# Editing an antibody Fv against ThiS

The target is the bacterial sulfur carrier protein ThiS.

Target sequence: MISLEVNGKAVQLEGPTPLLAYIEQLGVNPRTVAVEHNGEILERTAYASITLRDGDRVEIVRMVGGGGFL

Starting Fv, numbered sequentially along each chain: VH: QVQLVQSGAEVKKPGASVKVSCKASGYNFLDSFIHWVRQAPGQGLEWMGYIIVRIGKKEYNQKFKDRVTMTRDTSTSTVYMELSSLRSEDTAVYYCARSTSEDPGMQYWGQGTLVTVSS VL: DVVMTQSPLSLPVTLGQPASISCRSSQSLVDDDGNNLLHWFQQRPGQSPRRLIYKASNRSSGVPDRFSGSGSGTDFTLKISRVEAEDVGVYYCSQNVQTPHTFGGGTKVEIK

In silico complex, binder last:
Amino acid sequence: MISLEVNGKAVQLEGPTPLLAYIEQLGVNPRTVAVEHNGEILERTAYASITLRDGDRVEIVRMVGGGGFL
Amino acid sequence: QVQLVQSGAEVKKPGASVKVSCKASGYNFLDSFIHWVRQAPGQGLEWMGYIIVRIGKKEYNQKFKDRVTMTRDTSTSTVYMELSSLRSEDTAVYYCARSTSEDPGMQYWGQGTLVTVSS
Amino acid sequence: DVVMTQSPLSLPVTLGQPASISCRSSQSLVDDDGNNLLHWFQQRPGQSPRRLIYKASNRSSGVPDRFSGSGSGTDFTLKISRVEAEDVGVYYCSQNVQTPHTFGGGTKVEIK
């Protein structure tokens, strides 16, 4: 069980969770989100290398359309 | 209800910079994407970029990438656009406009800010 | 860049008659979710742009039902069923399927 903050709200997960898996659990296309992880704005190419862990702070912003993503 | 109020008109010389503000009210500021769109006299609309207010991430039109900076101040619900190294062809009305994740087509627009660049 | 081509550039119309404005894109405007990310704006003389239609066919709140949008993919149309004096202005289509977001060159609607 891990506890983290997503968009300013407390979230509990069963354990360390890949960022991409979490975004898919939210039901959104990862190509349509922007992410800040622990104060760092992520490039889309970095999403696959990030695992959400206990104590993390994450901001996830869903967009409709291609809004500047590569 | 939703309102975007921009700073007043500016007159600048070539090579100077201008910083235009866009103050938001009547909605959740953090949920906003604030776009900047300019219109030269007698011309069409040109998208300059946007800022994702929640995280401060910017997406700039490559035409302006080296000269534009967009920022936000969450304590005052204000977004800023700064354009540097001004040229006469930068004379235009500059608009801010708001979209969200749920409504992506810039529904709300500011009143516009005329920036005149002349020697 | 996605090029947005509007026609006609100038559209003189008679009050009470229909008007039709075309917008064509150089690439499909359909996103991964199947939405057509094409929007229509009206700019009356001396005013800020006002959104009329979003996602090709959805009328914005407060927009009269004489305005309608249609089309998909690369070909889109804005129709005004009966032109009124207040409809004078320049109309723009826009896309936000990719950056830079781009606008059509505008269609000036005038009463003749």

None of these binders has been made or tested, so every structure and binding effect is a prediction.

## Heavy-chain R54Y

Heavy-chain R54, in CDR-H2, lies against target E59 and V61 and forms a salt bridge with the glutamate. Judged against the starting design, our reference, the mutant's predicted hold is looser. Tyrosine keeps both contacts but offers only a hydrogen bond to target E59, and heavy-chain S101 loses its bond to the target R62 backbone. The positive charge probably matters here.

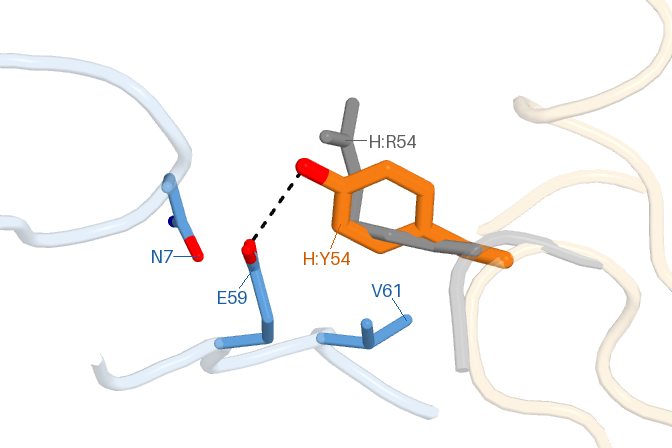
Heavy-chain R54Y, with the old side chain gray, the new one orange, and target N7, E59 and V61 blue. In every panel, a dashed line is a polar contact in that particular model; the text counts only contacts that most of the models share.

## Heavy-chain L30R/Y50L and light-chain H101Y

Heavy-chain Y50 grazes target M63, while heavy-chain L30 and light-chain H101 make no steady contact. For this mutant, the modelled interface binds better, and it becomes the reference. Heavy-chain R30 forms a salt bridge with target E59, and heavy-chain I52 reaches target M63, though light-chain D32 loses its bridge to target R31. The other two new residues have no steady partner. The added charge pair may help, but the edits cannot be credited separately.

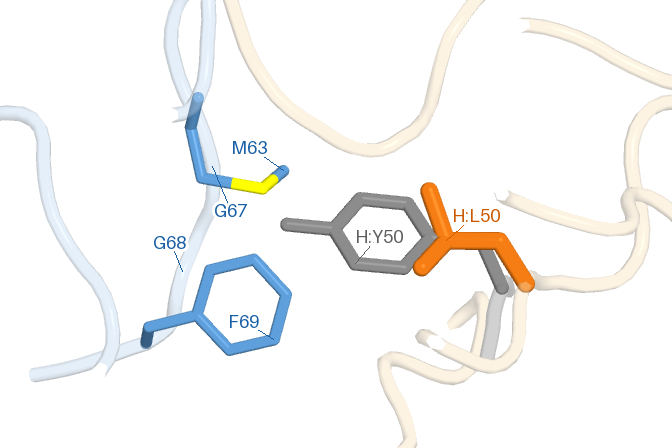
Heavy-chain Y50L with target M63, G67, G68 and F69.

## Heavy-chain V53I

Heavy-chain V53 sits in CDR-H2 with no lasting target contact. Once V53I is introduced, the Fv is predicted to bind neither more tightly nor more weakly. Isoleucine makes no contact either, so its extra carbon presumably has nothing to bury against.

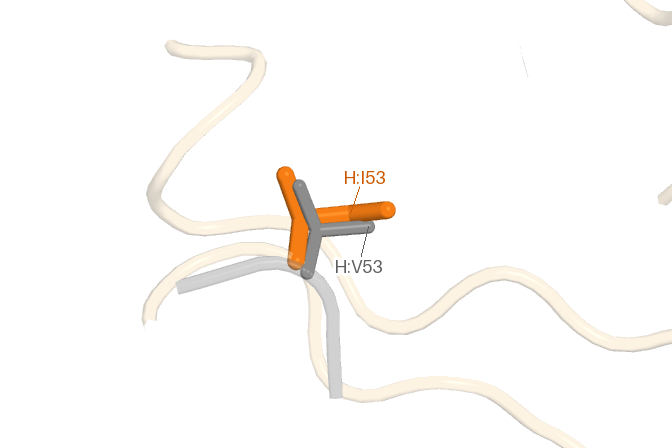
Heavy-chain V53I, with no target residue close enough to draw.

## Light-chain D33K

Light-chain D33, in CDR-L1, forms a salt bridge with target R62. With D33K, the Fv appears in the model to bind about as tightly. Lysine rests against that arginine, and heavy-chain S101 stops packing on it. Tolerance of a charge reversal suggests this bridge contributes little here.

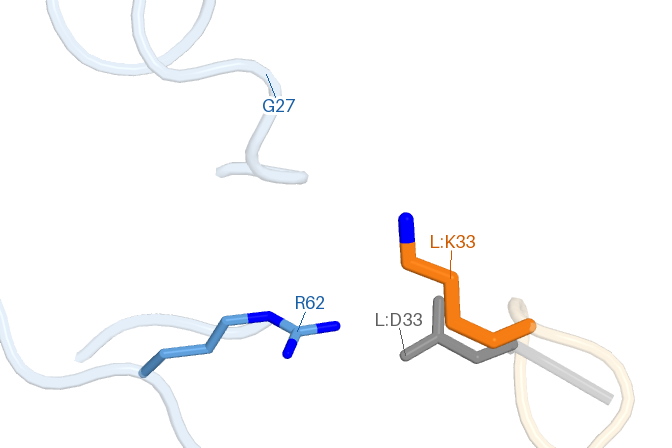
Light-chain D33K with target G27 and R62.

## Heavy-chain P104M

Heavy-chain P104, in CDR-H3, rests on target V64. Against the reference, the mutant's computed hold is neither firmer nor looser. Methionine contacts target M63 instead, heavy-chain L50 reaches target F69, and light-chain D32 regains its bridge to target R31. This looks like an even trade of hydrophobic contacts.

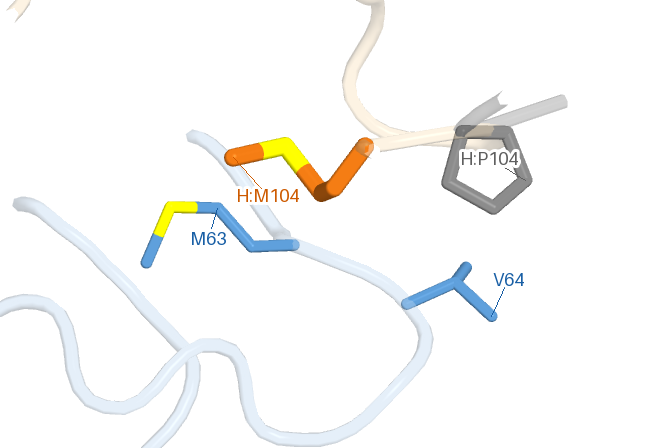
Heavy-chain P104M with target M63 and V64.

## Light-chain L37I

Light-chain L37 lies against target V64 and G65. For the L37I mutant, predicted binding is essentially unchanged. Isoleucine keeps only the glycine, which light-chain D31 now also touches and hydrogen-bonds, while heavy-chain S101 stops packing on target R62. The gains and losses may cancel.

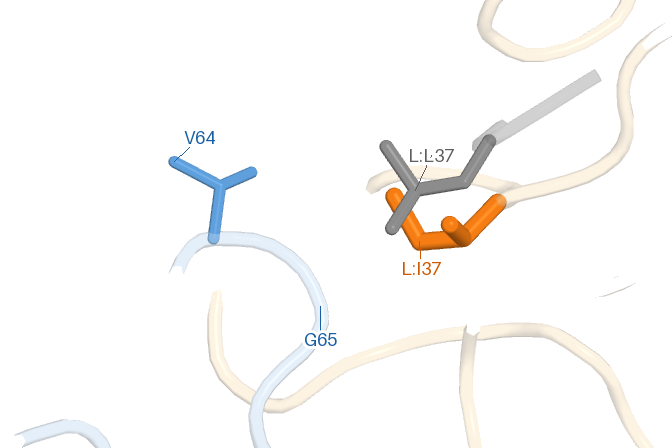
Light-chain L37I with target V64 and G65.

## Light-chain Q98Y

Light-chain Q98, in CDR-L3, just brushes target G66. Once Q98Y is in place, expected affinity stays about where it was. The ring settles against target G67, but a glycine in the C-terminal tail probably offers it little surface.

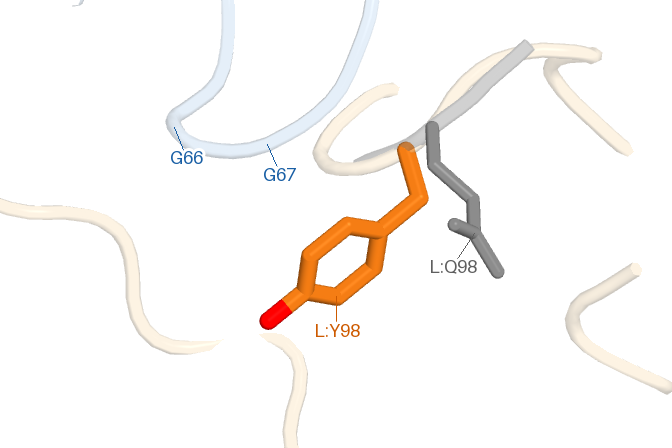
Light-chain Q98Y with target G66 and G67.

## Heavy-chain T100E

Heavy-chain T100, in CDR-H3, has no steady partner on the target. With T100E, the Fv is predicted to bind much more tightly, and this becomes the reference.

The glutamate makes no steady contact itself. However, heavy-chain S101 gains a backbone-to-backbone hydrogen bond with target V64, heavy-chain E102 bridges to target R62, and heavy-chain L50 meets target F69. Packing is lost between heavy-chain I52 and target V61, and between heavy-chain S101 and target R62. The effect is likely indirect, perhaps through a better-seated loop or more negative charge near the arginine.

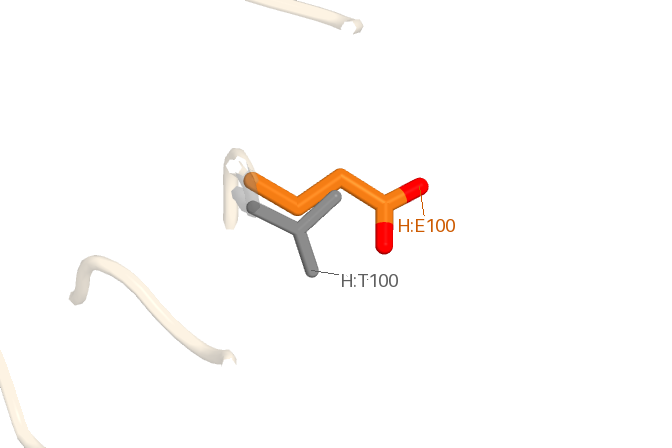
Heavy-chain T100E, with no target residue near enough to show.

## Heavy-chain K57L

Heavy-chain K57, in CDR-H2, lies against target I41 and L70. Judged against the reference, the mutant's modelled grip is looser. Leucine keeps both contacts, but heavy-chain L50 and E59 lose target F69, the glutamate moving to target G67 and G68, and heavy-chain I52 loses target M63. Lysine's reach or charge may help position the tail.

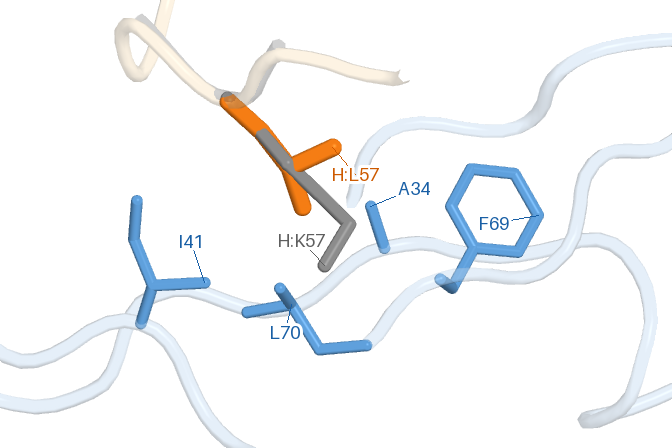
Heavy-chain K57L with target A34, I41, F69 and L70.

## Heavy-chain F33M and light-chain D31S/L37I

Heavy-chain F33 covers target V61 and M63. Light-chain D31 and L37 both graze target V64, and the leucine also brushes G65. For this mutant, the computed interface binds far worse.

Methionine keeps only target M63, serine has no steady contact, and isoleucine sits on target G65. Heavy-chain I52 picks up target V61 and F69, but heavy-chain L50, K57 and S101 each lose a contact. Removing the aromatic ring is a plausible cause, though it is not isolated.

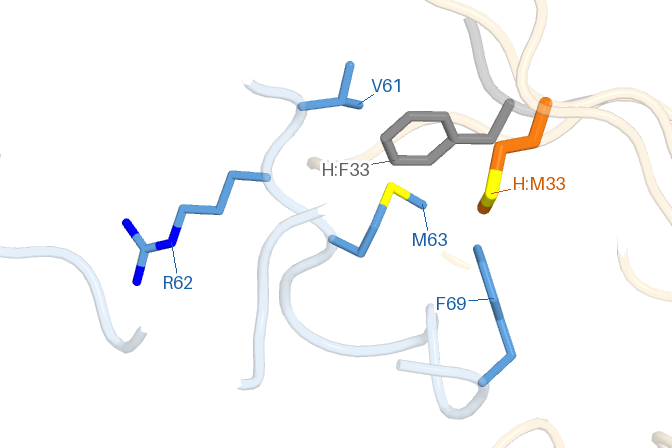
Heavy-chain F33M with target V61, R62, M63 and F69.

## Light-chain D32G

Light-chain D32 pairs with target R31 in the current reference. Once D32G is introduced, the Fv is predicted to be neither a tighter nor a weaker binder. Glycine gives up the salt bridge, which has come and gone between models and is probably too exposed to add much.

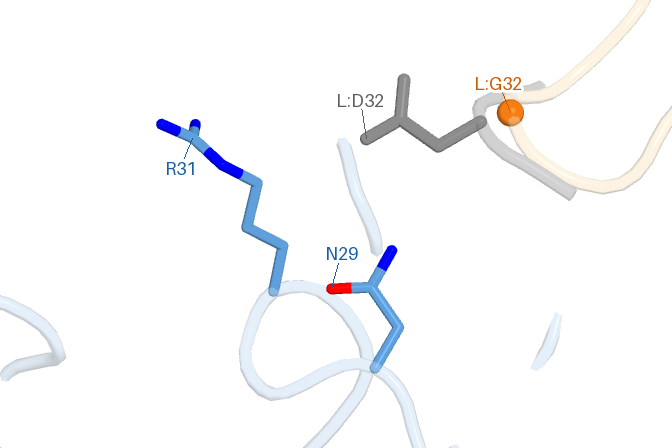
Light-chain D32G with target N29 and R31.

## Light-chain D31S

Light-chain D31, here edited alone, only skims target V64. With D31S, the model appears to bind less tightly. Serine makes no steady contact, and target M63 exchanges heavy-chain I52 for light-chain Y101. These contacts hardly explain the drop, but the edit may account for part of the earlier triple mutant's loss.

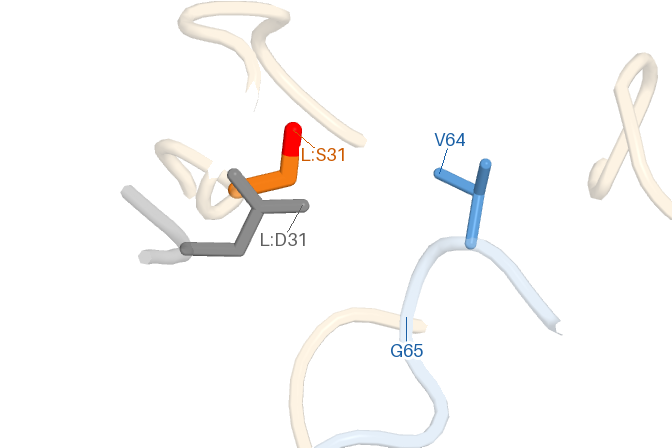
Light-chain D31S with target V64 and G65.

## Light-chain D31L/L37I/N96S

All three original residues lightly touch target V64, and light-chain L37 and N96 also brush G65. Compared with the reference, the mutant's predicted hold is looser. The new leucine and serine only skim the tail, and isoleucine sits on target G65. Contacts from heavy-chain K57 to target L70, light-chain D32 to target R31, and light-chain T99 to target F69 disappear. Losing the aspartate may again contribute, but the edits are confounded.

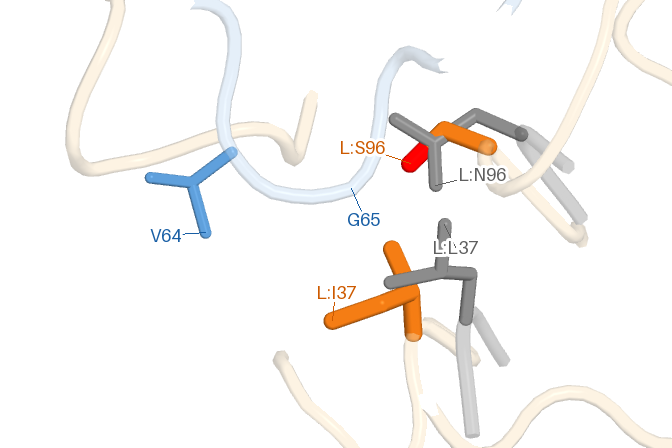
Light-chain N96S/L37I with target V64 and G65.

## Light-chain Q98H

Light-chain Q98 has no steady target contact in this reference. For the Q98H mutant, the interface is predicted to bind better, and it takes over as reference. Histidine makes no steady contact either. Light-chain D31 now packs against target G65 and replaces light-chain Y101 in hydrogen-bonding its backbone, while heavy-chain I52 shifts from target M63 to V61. The benefit is presumably indirect, and the contacts leave its cause unclear.

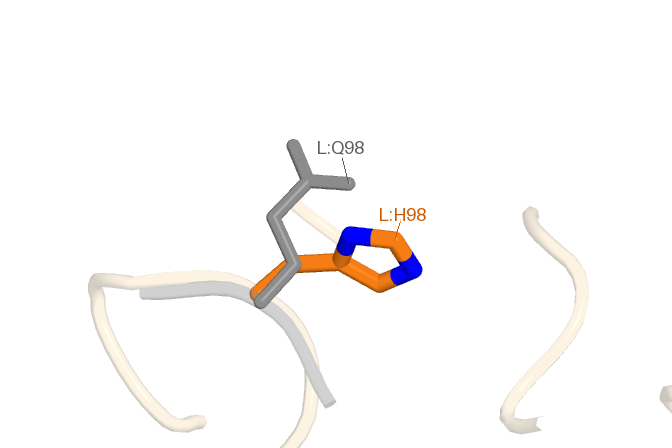
Light-chain Q98H, with no target residue close enough to draw.

## Heavy-chain F33Y/E102W and light-chain D33N

Heavy-chain F33 rests on target V61 and M63, while heavy-chain E102 and light-chain D33 both bridge to target R62. Once these edits are introduced, the Fv becomes a much weaker binder in the prediction.

The pose shifts. Tyrosine moves to target R62 and V64, bonding the arginine's backbone, tryptophan meets target V28, and asparagine grazes target N29 and T32. Heavy-chain L50 leaves target M63 and F69, and heavy-chain S101 loses its bond to target V64. Removing both acidic partners, adding bulk, or both could be responsible.

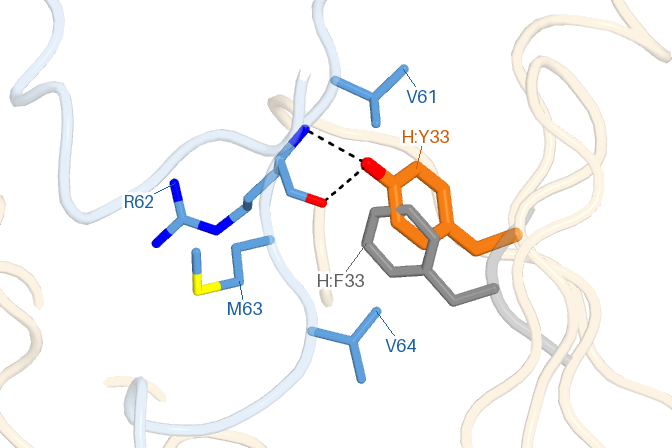
Heavy-chain F33Y with target V61, R62, M63 and V64.

## Heavy-chain P104I and light-chain L37R/V97S

Heavy-chain P104 and light-chain L37 both press on target V64, and light-chain V97 brushes target G65. With these edits, modelled binding is far weaker. The pose moves, arginine only grazes target V64, and the other two new residues have no steady contact. Heavy-chain L50 and K57 also let go of the tail. A charge beside the valine or a CDR-H3 without its proline could each unsettle the fit.

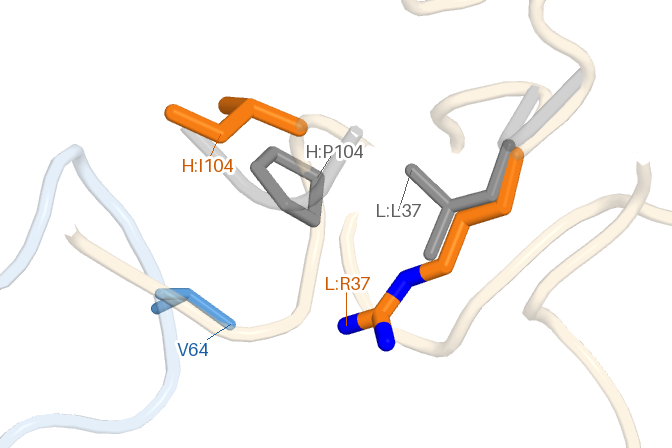
Light-chain L37R and heavy-chain P104I with target V64, the old binder laid onto the new pose.

## Heavy-chain L50Q

Heavy-chain L50 now nestles against target M63 and F69. Judged against the reference, the mutant's computed hold is much looser. Glutamine merely brushes the methionine, heavy-chain K57 loses target L70, and heavy-chain E59 picks up target G68. A polar amide is probably a poor match between two hydrophobic side chains.

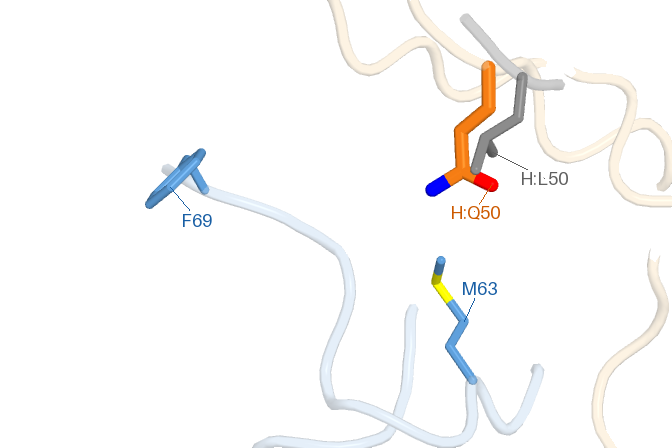
Heavy-chain L50Q with target M63 and F69.

## Light-chain L37W

Light-chain L37 contacts target V64. For the L37W mutant, the predicted interface binds far worse. Tryptophan touches both target V64 and G65, but their backbone hydrogen bonds to heavy-chain S101 and light-chain D31 vanish, as does the bridge from heavy-chain E102 to target R62. Since isoleucine was tolerated earlier, the large ring probably crowds out these interactions.

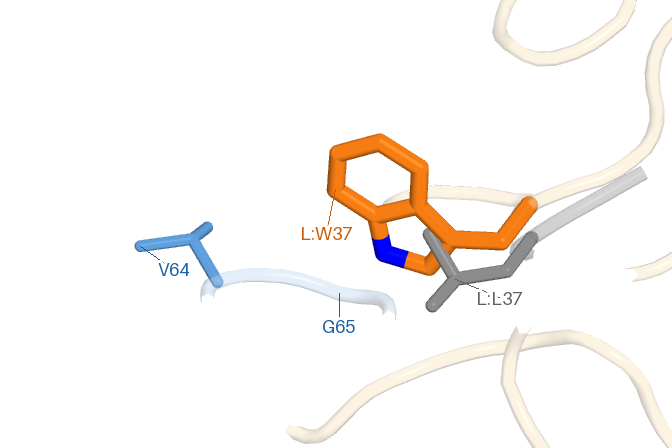
Light-chain L37W with target V64 and G65.

## What ThiS wants from a binder

The best design carries heavy-chain L30R/Y50L/T100E and light-chain Q98H/H101Y. It is predicted to bind far better than the start, with a confidently modelled interface.

Final sequences: VH: QVQLVQSGAEVKKPGASVKVSCKASGYNFRDSFIHWVRQAPGQGLEWMGLIIVRIGKKEYNQKFKDRVTMTRDTSTSTVYMELSSLRSEDTAVYYCARSESEDPGMQYWGQGTLVTVSS VL: DVVMTQSPLSLPVTLGQPASISCRSSQSLVDDDGNNLLHWFQQRPGQSPRRLIYKASNRSSGVPDRFSGSGSGTDFTLKISRVEAEDVGVYYCSQNVHTPYTFGGGTKVEIK

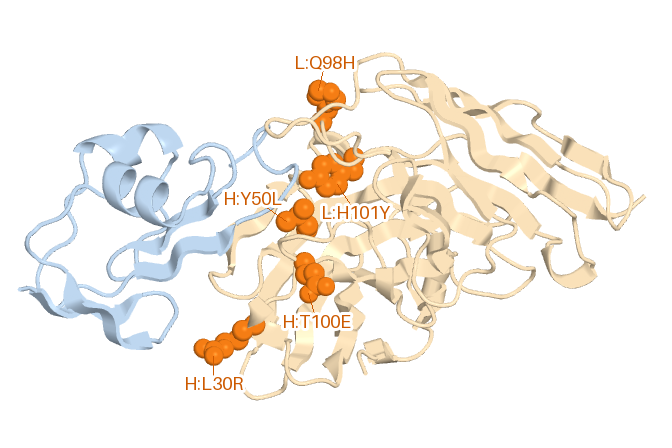
The final complex, with the target pale blue, the binder pale orange, and side chains that differ from the start as orange spheres.

The predictions favor hydrophobic cover for target V61, M63, V64 and F69. Leucine suits heavy-chain 50, and a similarly sized aliphatic residue suits light-chain 37. Heavy-chain F33 is worth keeping, although it was only changed alongside other edits.

They also favor arginine at heavy-chain 54 facing target E59, lysine at heavy-chain 57 beside target I41 and L70, and aspartate at light-chain 31 bonding the target G65 backbone. In CDR-H3, heavy-chain S101 holds the backbone of target R62 and V64, and heavy-chain E102 pairs with the arginine. Heavy-chain E100 and light-chain H98 improve predicted binding without steady contacts of their own, whereas the salt bridges from light-chain D32 and D33 each seem dispensable.

The models argue against a polar amide at heavy-chain 50, a bulky ring at light-chain 37, uncharged replacements like those tried at heavy-chain 54 and 57 or light-chain 31, and probably removing both of target R62's acidic partners at once.